Student: A tryptophan sits in a loop near the end of our target, a (deoxy)nucleoside triphosphate pyrophosphohydrolase from Microbacteriaceae. What does a nanobody need to bind this protein?

The target: MQENGPLHVVAAIIVRGSQILACRRASHKAAAGKWEFPGGKVDAGESPHEALVREIREELGIHCEAIRTYDISDTPVGSQTIRLETVLCRIPSILQLKSTDHDEFRWLSTDDISTLDWAEPDVPAVMLLKQGGKFAQLLA

The starting nanobody: QLQLVESGGGLVQAGGSMRLSCAASRNVDNDYVGWHRQAPGKQRELVAKIRGDFIYYADSVKGRFTISRDNTKNTVYLQMNSLKVEDTAVYYCAAIDVTALKLYWGQGTQVTVSS

The predicted pose of the binder on its target:
């Protein structure tokens, strides 16, 4: 029975130099300990990029610039299908991140990205990023 | 290990059609299988992908290209209609094994669309 469509979630691939940001879900959250790109649900009346900017401000306390969509993938999770839209983003230089939903942050290079235990919806984007390899050129 | 073997590329006139095939060496029903393309001087881009009932098309090919799968033959197809010169590229079959966390590529097949 598919009376509800997939849950549309946006997530930020935040690029800084040759690195991208991964966030570990806090111990009190579903799928605790899994790594993800930060983001959240798209609200009614929002574009995906608007939702992304809002979610990153809420979760990380920063403004991000959404540049372009990188990947869209549907992943069955329990009885629900998650449509994850990952969006390449730029942020201001900052030294510290804070989040209510995440307990660890890690800036990853190509060599590191596949070593994390990623949430299943994020895996397609992670594999494509690993193959592409030149993170510094993603926003060009 | 997963092997992907592409076939079907070649030269075609604009407005024409062509079908690419990607034969996998094992069942790929739970993998993301898709087509990427790389035009000269451009980065490789996703064209279409399939996993179970999920199908994705890039905006540039929606309505013209159709991805499908024959599970009995472990083969994924890309039917390309209304071809444009801008579709000229090397087309690669790719599979993402979400369990093994590995990305596999075919060797690529050239598609050339002449005006």
């Amino acid at each position: 029975m598919q009376e509800n469509g997939p849950l549309h979630v946006v997530a930020a691939i935040i690029v800084r130099g040759s690195q991208i940001l991964a966030c570990r879900r806090a111990s009190h959250k579903a799928a605790a300990g899994k790594w993800e790109f930060p983001g959240g649900k798209v609200d009614a009346g929002e574009s995906p990029h608007e939702a992304l900017v809002r979610e990153i401000r809420e979760e990380l306390g920063i403004h991000c610039e959404a540049i372009r969509t990188y990947d869209i993938s549907d992943t069955p999770v329990g009885s629900q299908t998650i449509r994850l839209e990952t969006v390449l983003c730029r942020i201001p230089s900052i030294l510290q991140l804070k989040s209510t939903d995440h307990d660890e942050f890690r800036w990853l290079s190509t060599d590191d990205i596949s070593t994390l235990d990623w949430a299943e919806p994020d895996v397609p984007a992670v594999m494509l990023l690993k193959q592409g390899g030149k993170f510094a050129q993603l926003l060009a | 290990q997963l092997q992907l073997v592409e076939s079907g590329g070649g030269l075609v006139q604009a407005g024409g059609s062509m079908r690419l095939s990607c034969a996998a060496s094992r069942n790929v029903d739970n993998d993301y299988v898709g087509w990427h393309r790389q035009a000269p001087g451009k980065q490789r881009e996703l064209v279409a992908k399939i996993r179970g009932d999920f199908i994705y098309y890039a905006d540039s090919v929606k309505g013209r290209f159709t991805i499908s799968r024959d599970n009995t033959k472990n083969t994924v197809y890309l039917q390309m209609n209304s071809l444009k010169v801008e579709d000229t590229a090397v087309y690669y079959c790719a599979a993402i094994d979400v369990t093994a966390l590995k990305l596999y590529w075919g060797q690529g097949t050239q598609v050339t669309v002449s005006s």

Tutor: Every structure and binding change here is computed, not measured. Numbering runs sequentially along each chain, with no antibody scheme. Our baseline is the starting nanobody, which the model cannot place reliably.

Student: What about giving the binder arginine in place of Tyr32 in CDR1 and lysine in place of Phe54 in CDR2?

Tutor: The pair is expected to hurt. Aromatic rings give way to positive charges, but neither design has a dependable pose, so contacts cannot explain it.

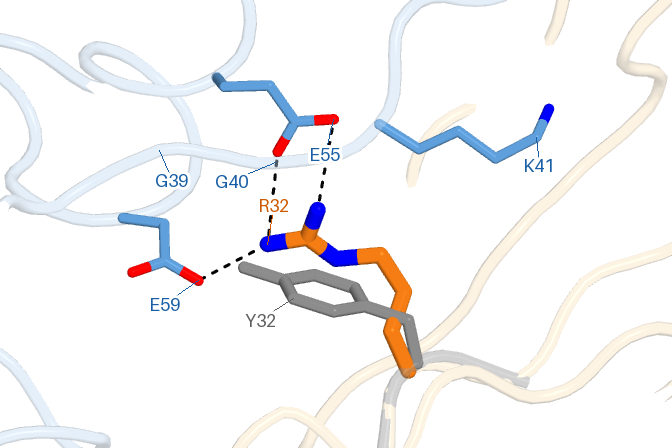
Arginine (orange) in place of Tyr32 (gray), with the old binder overlaid on the new pose near target Lys41, Glu55 and Glu59 (blue). Throughout, dashed lines are the polar contacts of just the one model drawn; a bond that most other predictions lack is treated as absent in the text.

Student: And tryptophan in place of Arg51 with leucine in place of Phe54, both in CDR2?

Tutor: That is predicted to weaken binding. Placement remains uncertain, and neither edit can be blamed alone.

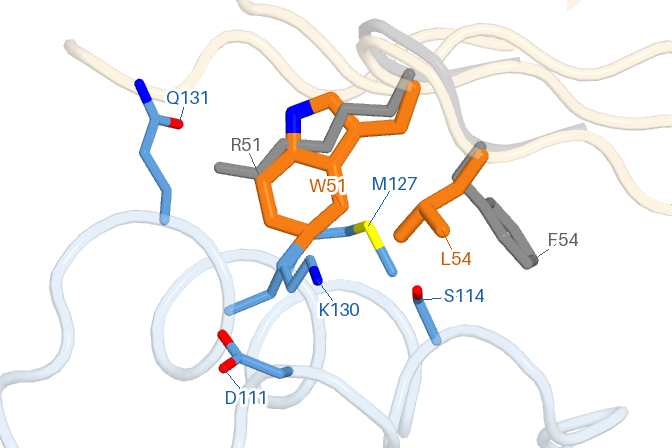
Tryptophan in place of Arg51 and leucine in place of Phe54, old binder overlaid on the new pose, near target Asp111, Met127 and Lys130.

Student: Valine in place of Lys49, in CDR2?

Tutor: This design is less likely to bind, by the model. A long, charged side chain becomes short and nonpolar, with no trustworthy contacts to interpret.

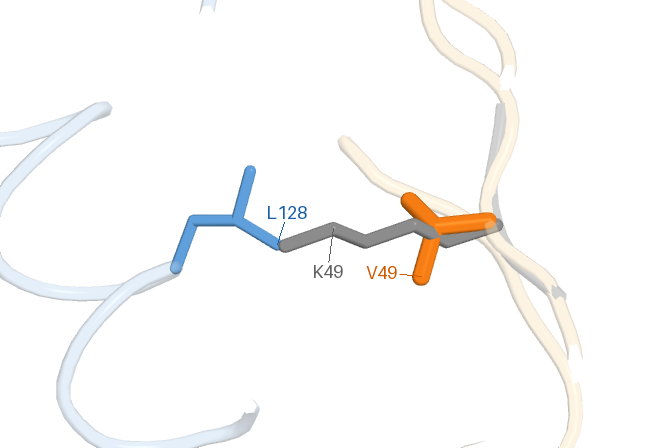
Valine in place of Lys49, old binder overlaid on the new pose, near target Leu128.

Student: How about glutamine in place of both Lys49 and Phe54?

Tutor: Together these neutral, polar replacements are predicted to diminish binding. The pose is still unresolved, and the starting nanobody remains the baseline.

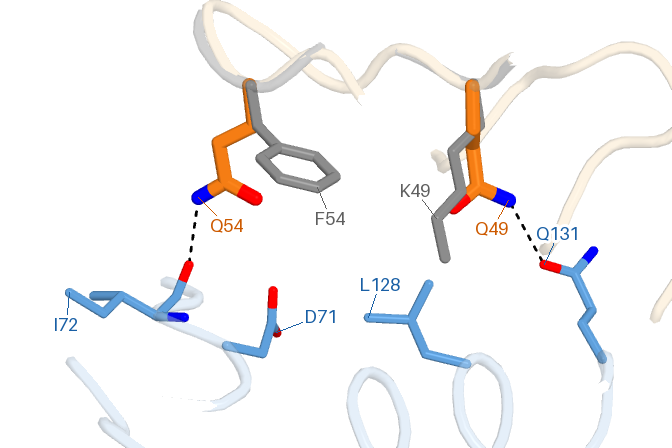
Glutamine in place of Lys49 and Phe54, old binder overlaid on the new pose, near target Asp71, Ile72, Leu128 and Gln131.

Student: Isoleucine in place of Leu101, in CDR3?

Tutor: The modelled interface improves greatly, and this becomes the baseline. A clear pose emerges, with Ile101 against the target's loop tryptophan, Trp118, plus Asp117 and helical Val123. Isoleucine matches leucine in size but branches nearer the backbone, so shape may be the difference.

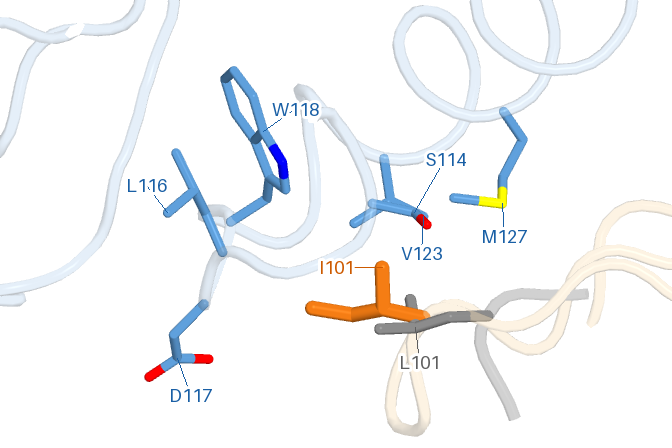
Isoleucine in place of Leu101, near target Asp117, Trp118, Val123 and Met127.

Student: Leucine in place of Phe54, by itself?

Tutor: It is expected to hurt badly. The baseline's ring lies along Ile72, Ser73 and Asp74 of a target strand; with leucine, the pose becomes uncertain. That strand seems to suit a broad, flat side chain.

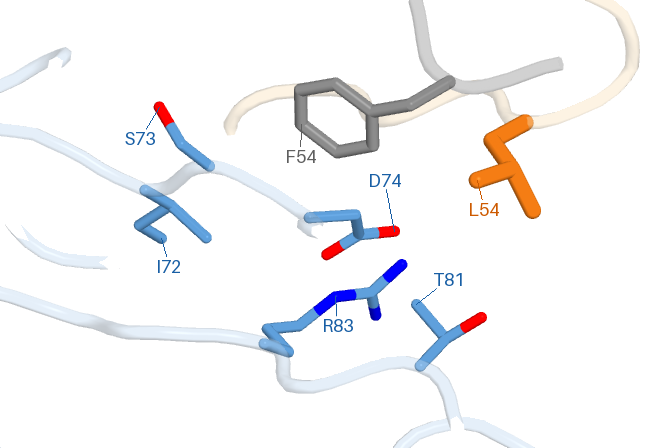
Leucine in place of Phe54, near target Ile72, Ser73, Asp74 and Arg83.

Student: Proline in place of Tyr56, in CDR2?

Tutor: The modelled interface deteriorates sharply. Either residue only grazes target Ile72, and binder Phe54 even gains contact with target Arg83, so the contacts don't explain it. Proline may distort the nearby backbone.

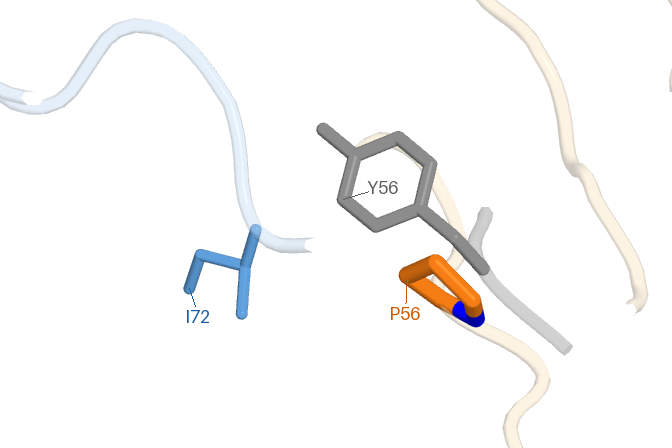
Proline in place of Tyr56, near target Ile72.

Student: What does proline in place of Ala100 do in CDR3?

Tutor: It is predicted to weaken binding. Neither residue keeps a consistent target contact, but the binder shifts. Its Gln43, Phe54 and Tyr56 gain packing against target Gln137, Arg83 and Ile72, respectively. Meanwhile, its Arg51 loses a salt bridge to target Glu120, Phe54 leaves target Ser73, and Ile96 leaves target Met127. Those losses apparently outweigh the gains.

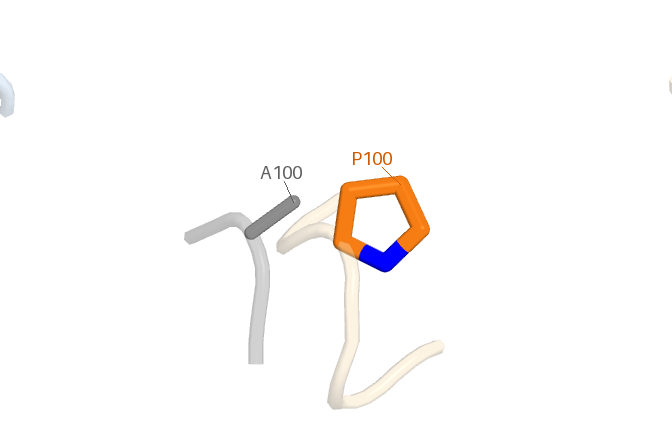
Proline in place of Ala100, with no target residue close enough to draw.

Student: Tyrosine in place of Lys102, also in CDR3?

Tutor: By the model, binding becomes much less likely. Lysine merely brushes target Met127, yet with tyrosine there is no reliable placement. So faint a contact doesn't explain the loss.

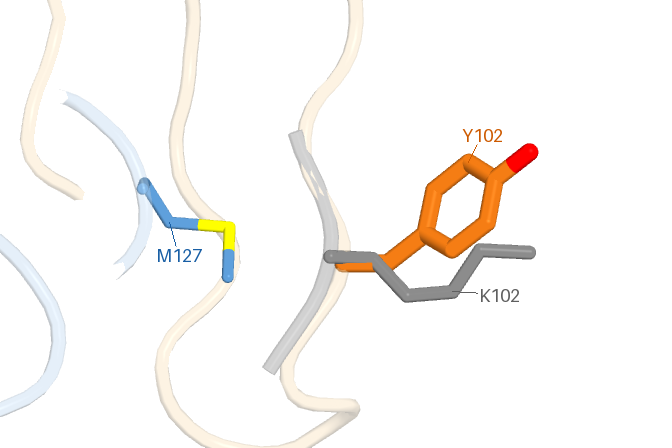
Tyrosine in place of Lys102, overlaid on the earlier pose, near target Met127.

Student: Leucine in place of Phe54, together with isoleucine in place of CDR3's Leu103?

Tutor: The combination is predicted to diminish binding severely. In the baseline, Phe54 covers the target strand and Leu103 rests on target Met127; now the pose is uncertain. The Phe54 edit does similar harm alone, so the Leu103 edit's effect is unknown.

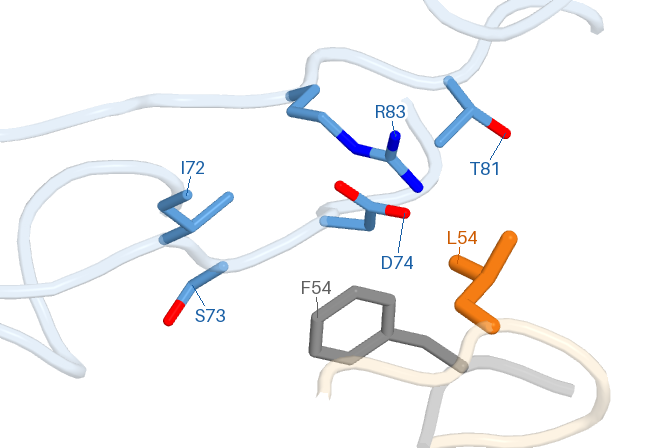
Leucine in place of Phe54, beside target Ile72, Ser73, Asp74 and Thr81.

Student: Histidine in place of Arg51?

Tutor: That is expected to hurt a great deal. Arginine lies against target Pro76 and pairs with Glu120, whereas histidine leaves no convincing pose. Shorter and mostly uncharged, it probably cannot serve this acidic area as well.

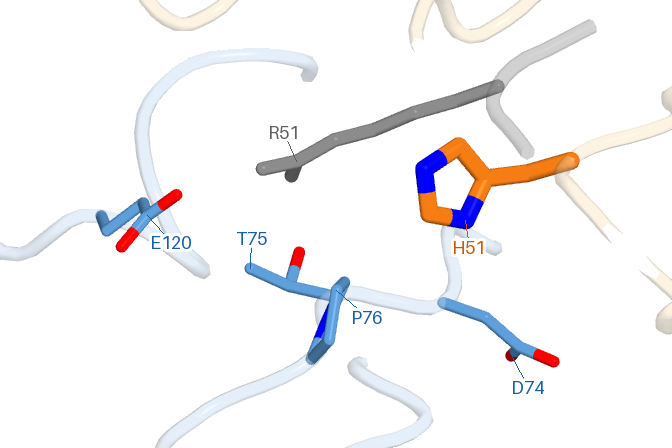
Histidine in place of Arg51, near target Asp74, Thr75, Pro76 and Glu120.

Student: Glycine in place of Ile101?

Tutor: Predicted binding weakens drastically. Glycine has no side chain to set against target Asp117, Trp118 and Val123, and the model can no longer settle on a pose. This suggests Ile101 is an anchor.

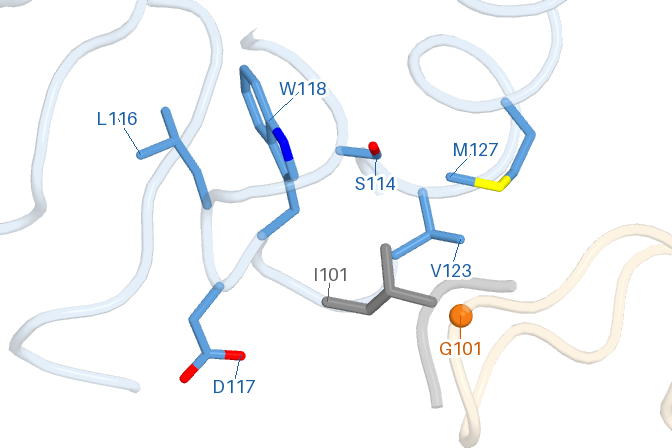
Glycine in place of Ile101, near target Asp117, Trp118 and Val123.

Student: Isoleucine in place of Tyr32?

Tutor: The modelled interface deteriorates markedly. Tyrosine touches target Ser73 and Pro124 and hydrogen-bonds to the backbone of Asp74. Isoleucine keeps only Pro124, so a polar link to the strand may matter. The baseline still carries just the Ile101 edit.

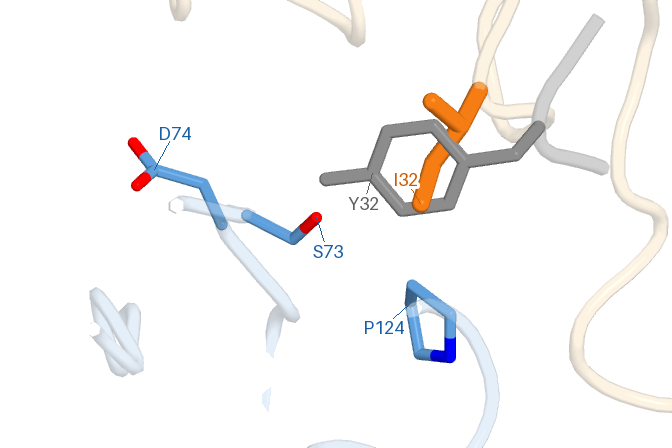
Isoleucine in place of Tyr32, near target Ser73, Asp74 and Pro124.

Student: And glutamate in place of Tyr32 with asparagine in place of Tyr56?

Tutor: This is predicted to boost binding, and both edits join the baseline. Glu32 keeps target Pro124 and hydrogen-bonds to Ser73 instead of Asp74, while Asn56, like tyrosine, skims target Ile72. Binder Arg51 loses its Glu120 salt bridge but meets target Thr75, Phe54 reaches target Arg83, and binder Thr99 hydrogen-bonds to Glu120. Neither edit can take the credit alone.

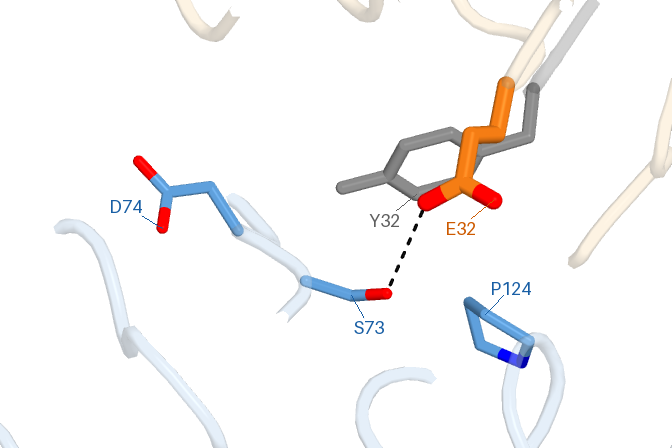
Glutamate in place of Tyr32, near target Ser73, Asp74 and Pro124.

Student: Proline in place of Thr99, in CDR3?

Tutor: It is expected to help, and it is kept. Packing against target Glu120 replaces threonine's hydrogen bond. Binder Val98 loses contact with target Pro124, and framework Trp105 loses its hydrogen bond to target Gln131. These contacts don't explain the gain; perhaps proline stiffens the loop in a useful shape.

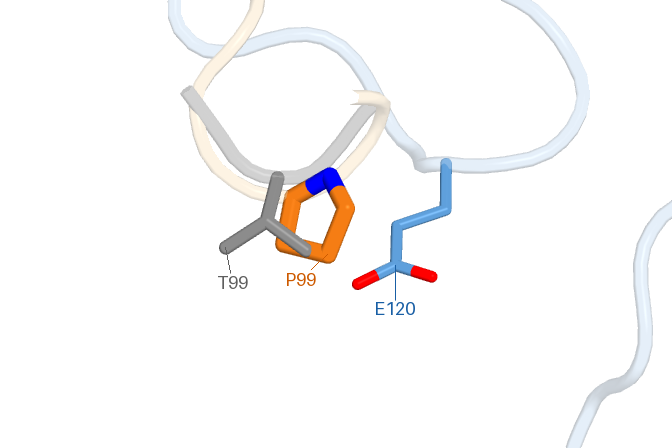
Proline in place of Thr99, near target Glu120.

Student: Which design comes out best overall?

Tutor: That one, carrying Glu32, Asn56, Pro99 and Ile101. Its interface is confidently modelled, and it is predicted to bind far better than the starting nanobody.

Its sequence: QLQLVESGGGLVQAGGSMRLSCAASRNVDNDEVGWHRQAPGKQRELVAKIRGDFINYADSVKGRFTISRDNTKNTVYLQMNSLKVEDTAVYYCAAIDVPAIKLYWGQGTQVTVSS

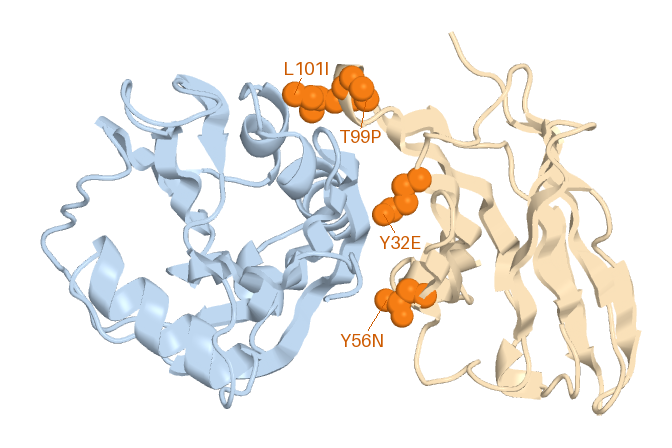
The final complex, with the target pale blue, the binder pale orange and the side chains that differ from the start as orange spheres.

Student: So what does this target want from a binder?

Tutor: The predictions favor a nonpolar CDR3 surface against the target's loop and helix. Isoleucine at 101, rather than leucine or glycine, fits beside target Trp118 and Val123. Binder Ile96, Val98, Pro99, Leu103 and framework Trp105 extend the packing from target Glu120 to Gln131.

Along the target strand, they favor an aromatic ring at binder position 54, a long, positive arginine at 51 and, seemingly, a hydrogen-bonding side chain such as glutamate or tyrosine at 32. In the final model, Arg51 hydrogen-bonds to the backbone of target Asp74, while binder Lys49 forms a salt bridge with target Asp71 and hydrogen-bonds to Ser73 and the Ile72 backbone.

They argue against leucine at 54, histidine at 51, valine at 49, isoleucine at 32 and tyrosine at 102. Proline depends on position: favored at 99, it is best avoided at 56 and 100.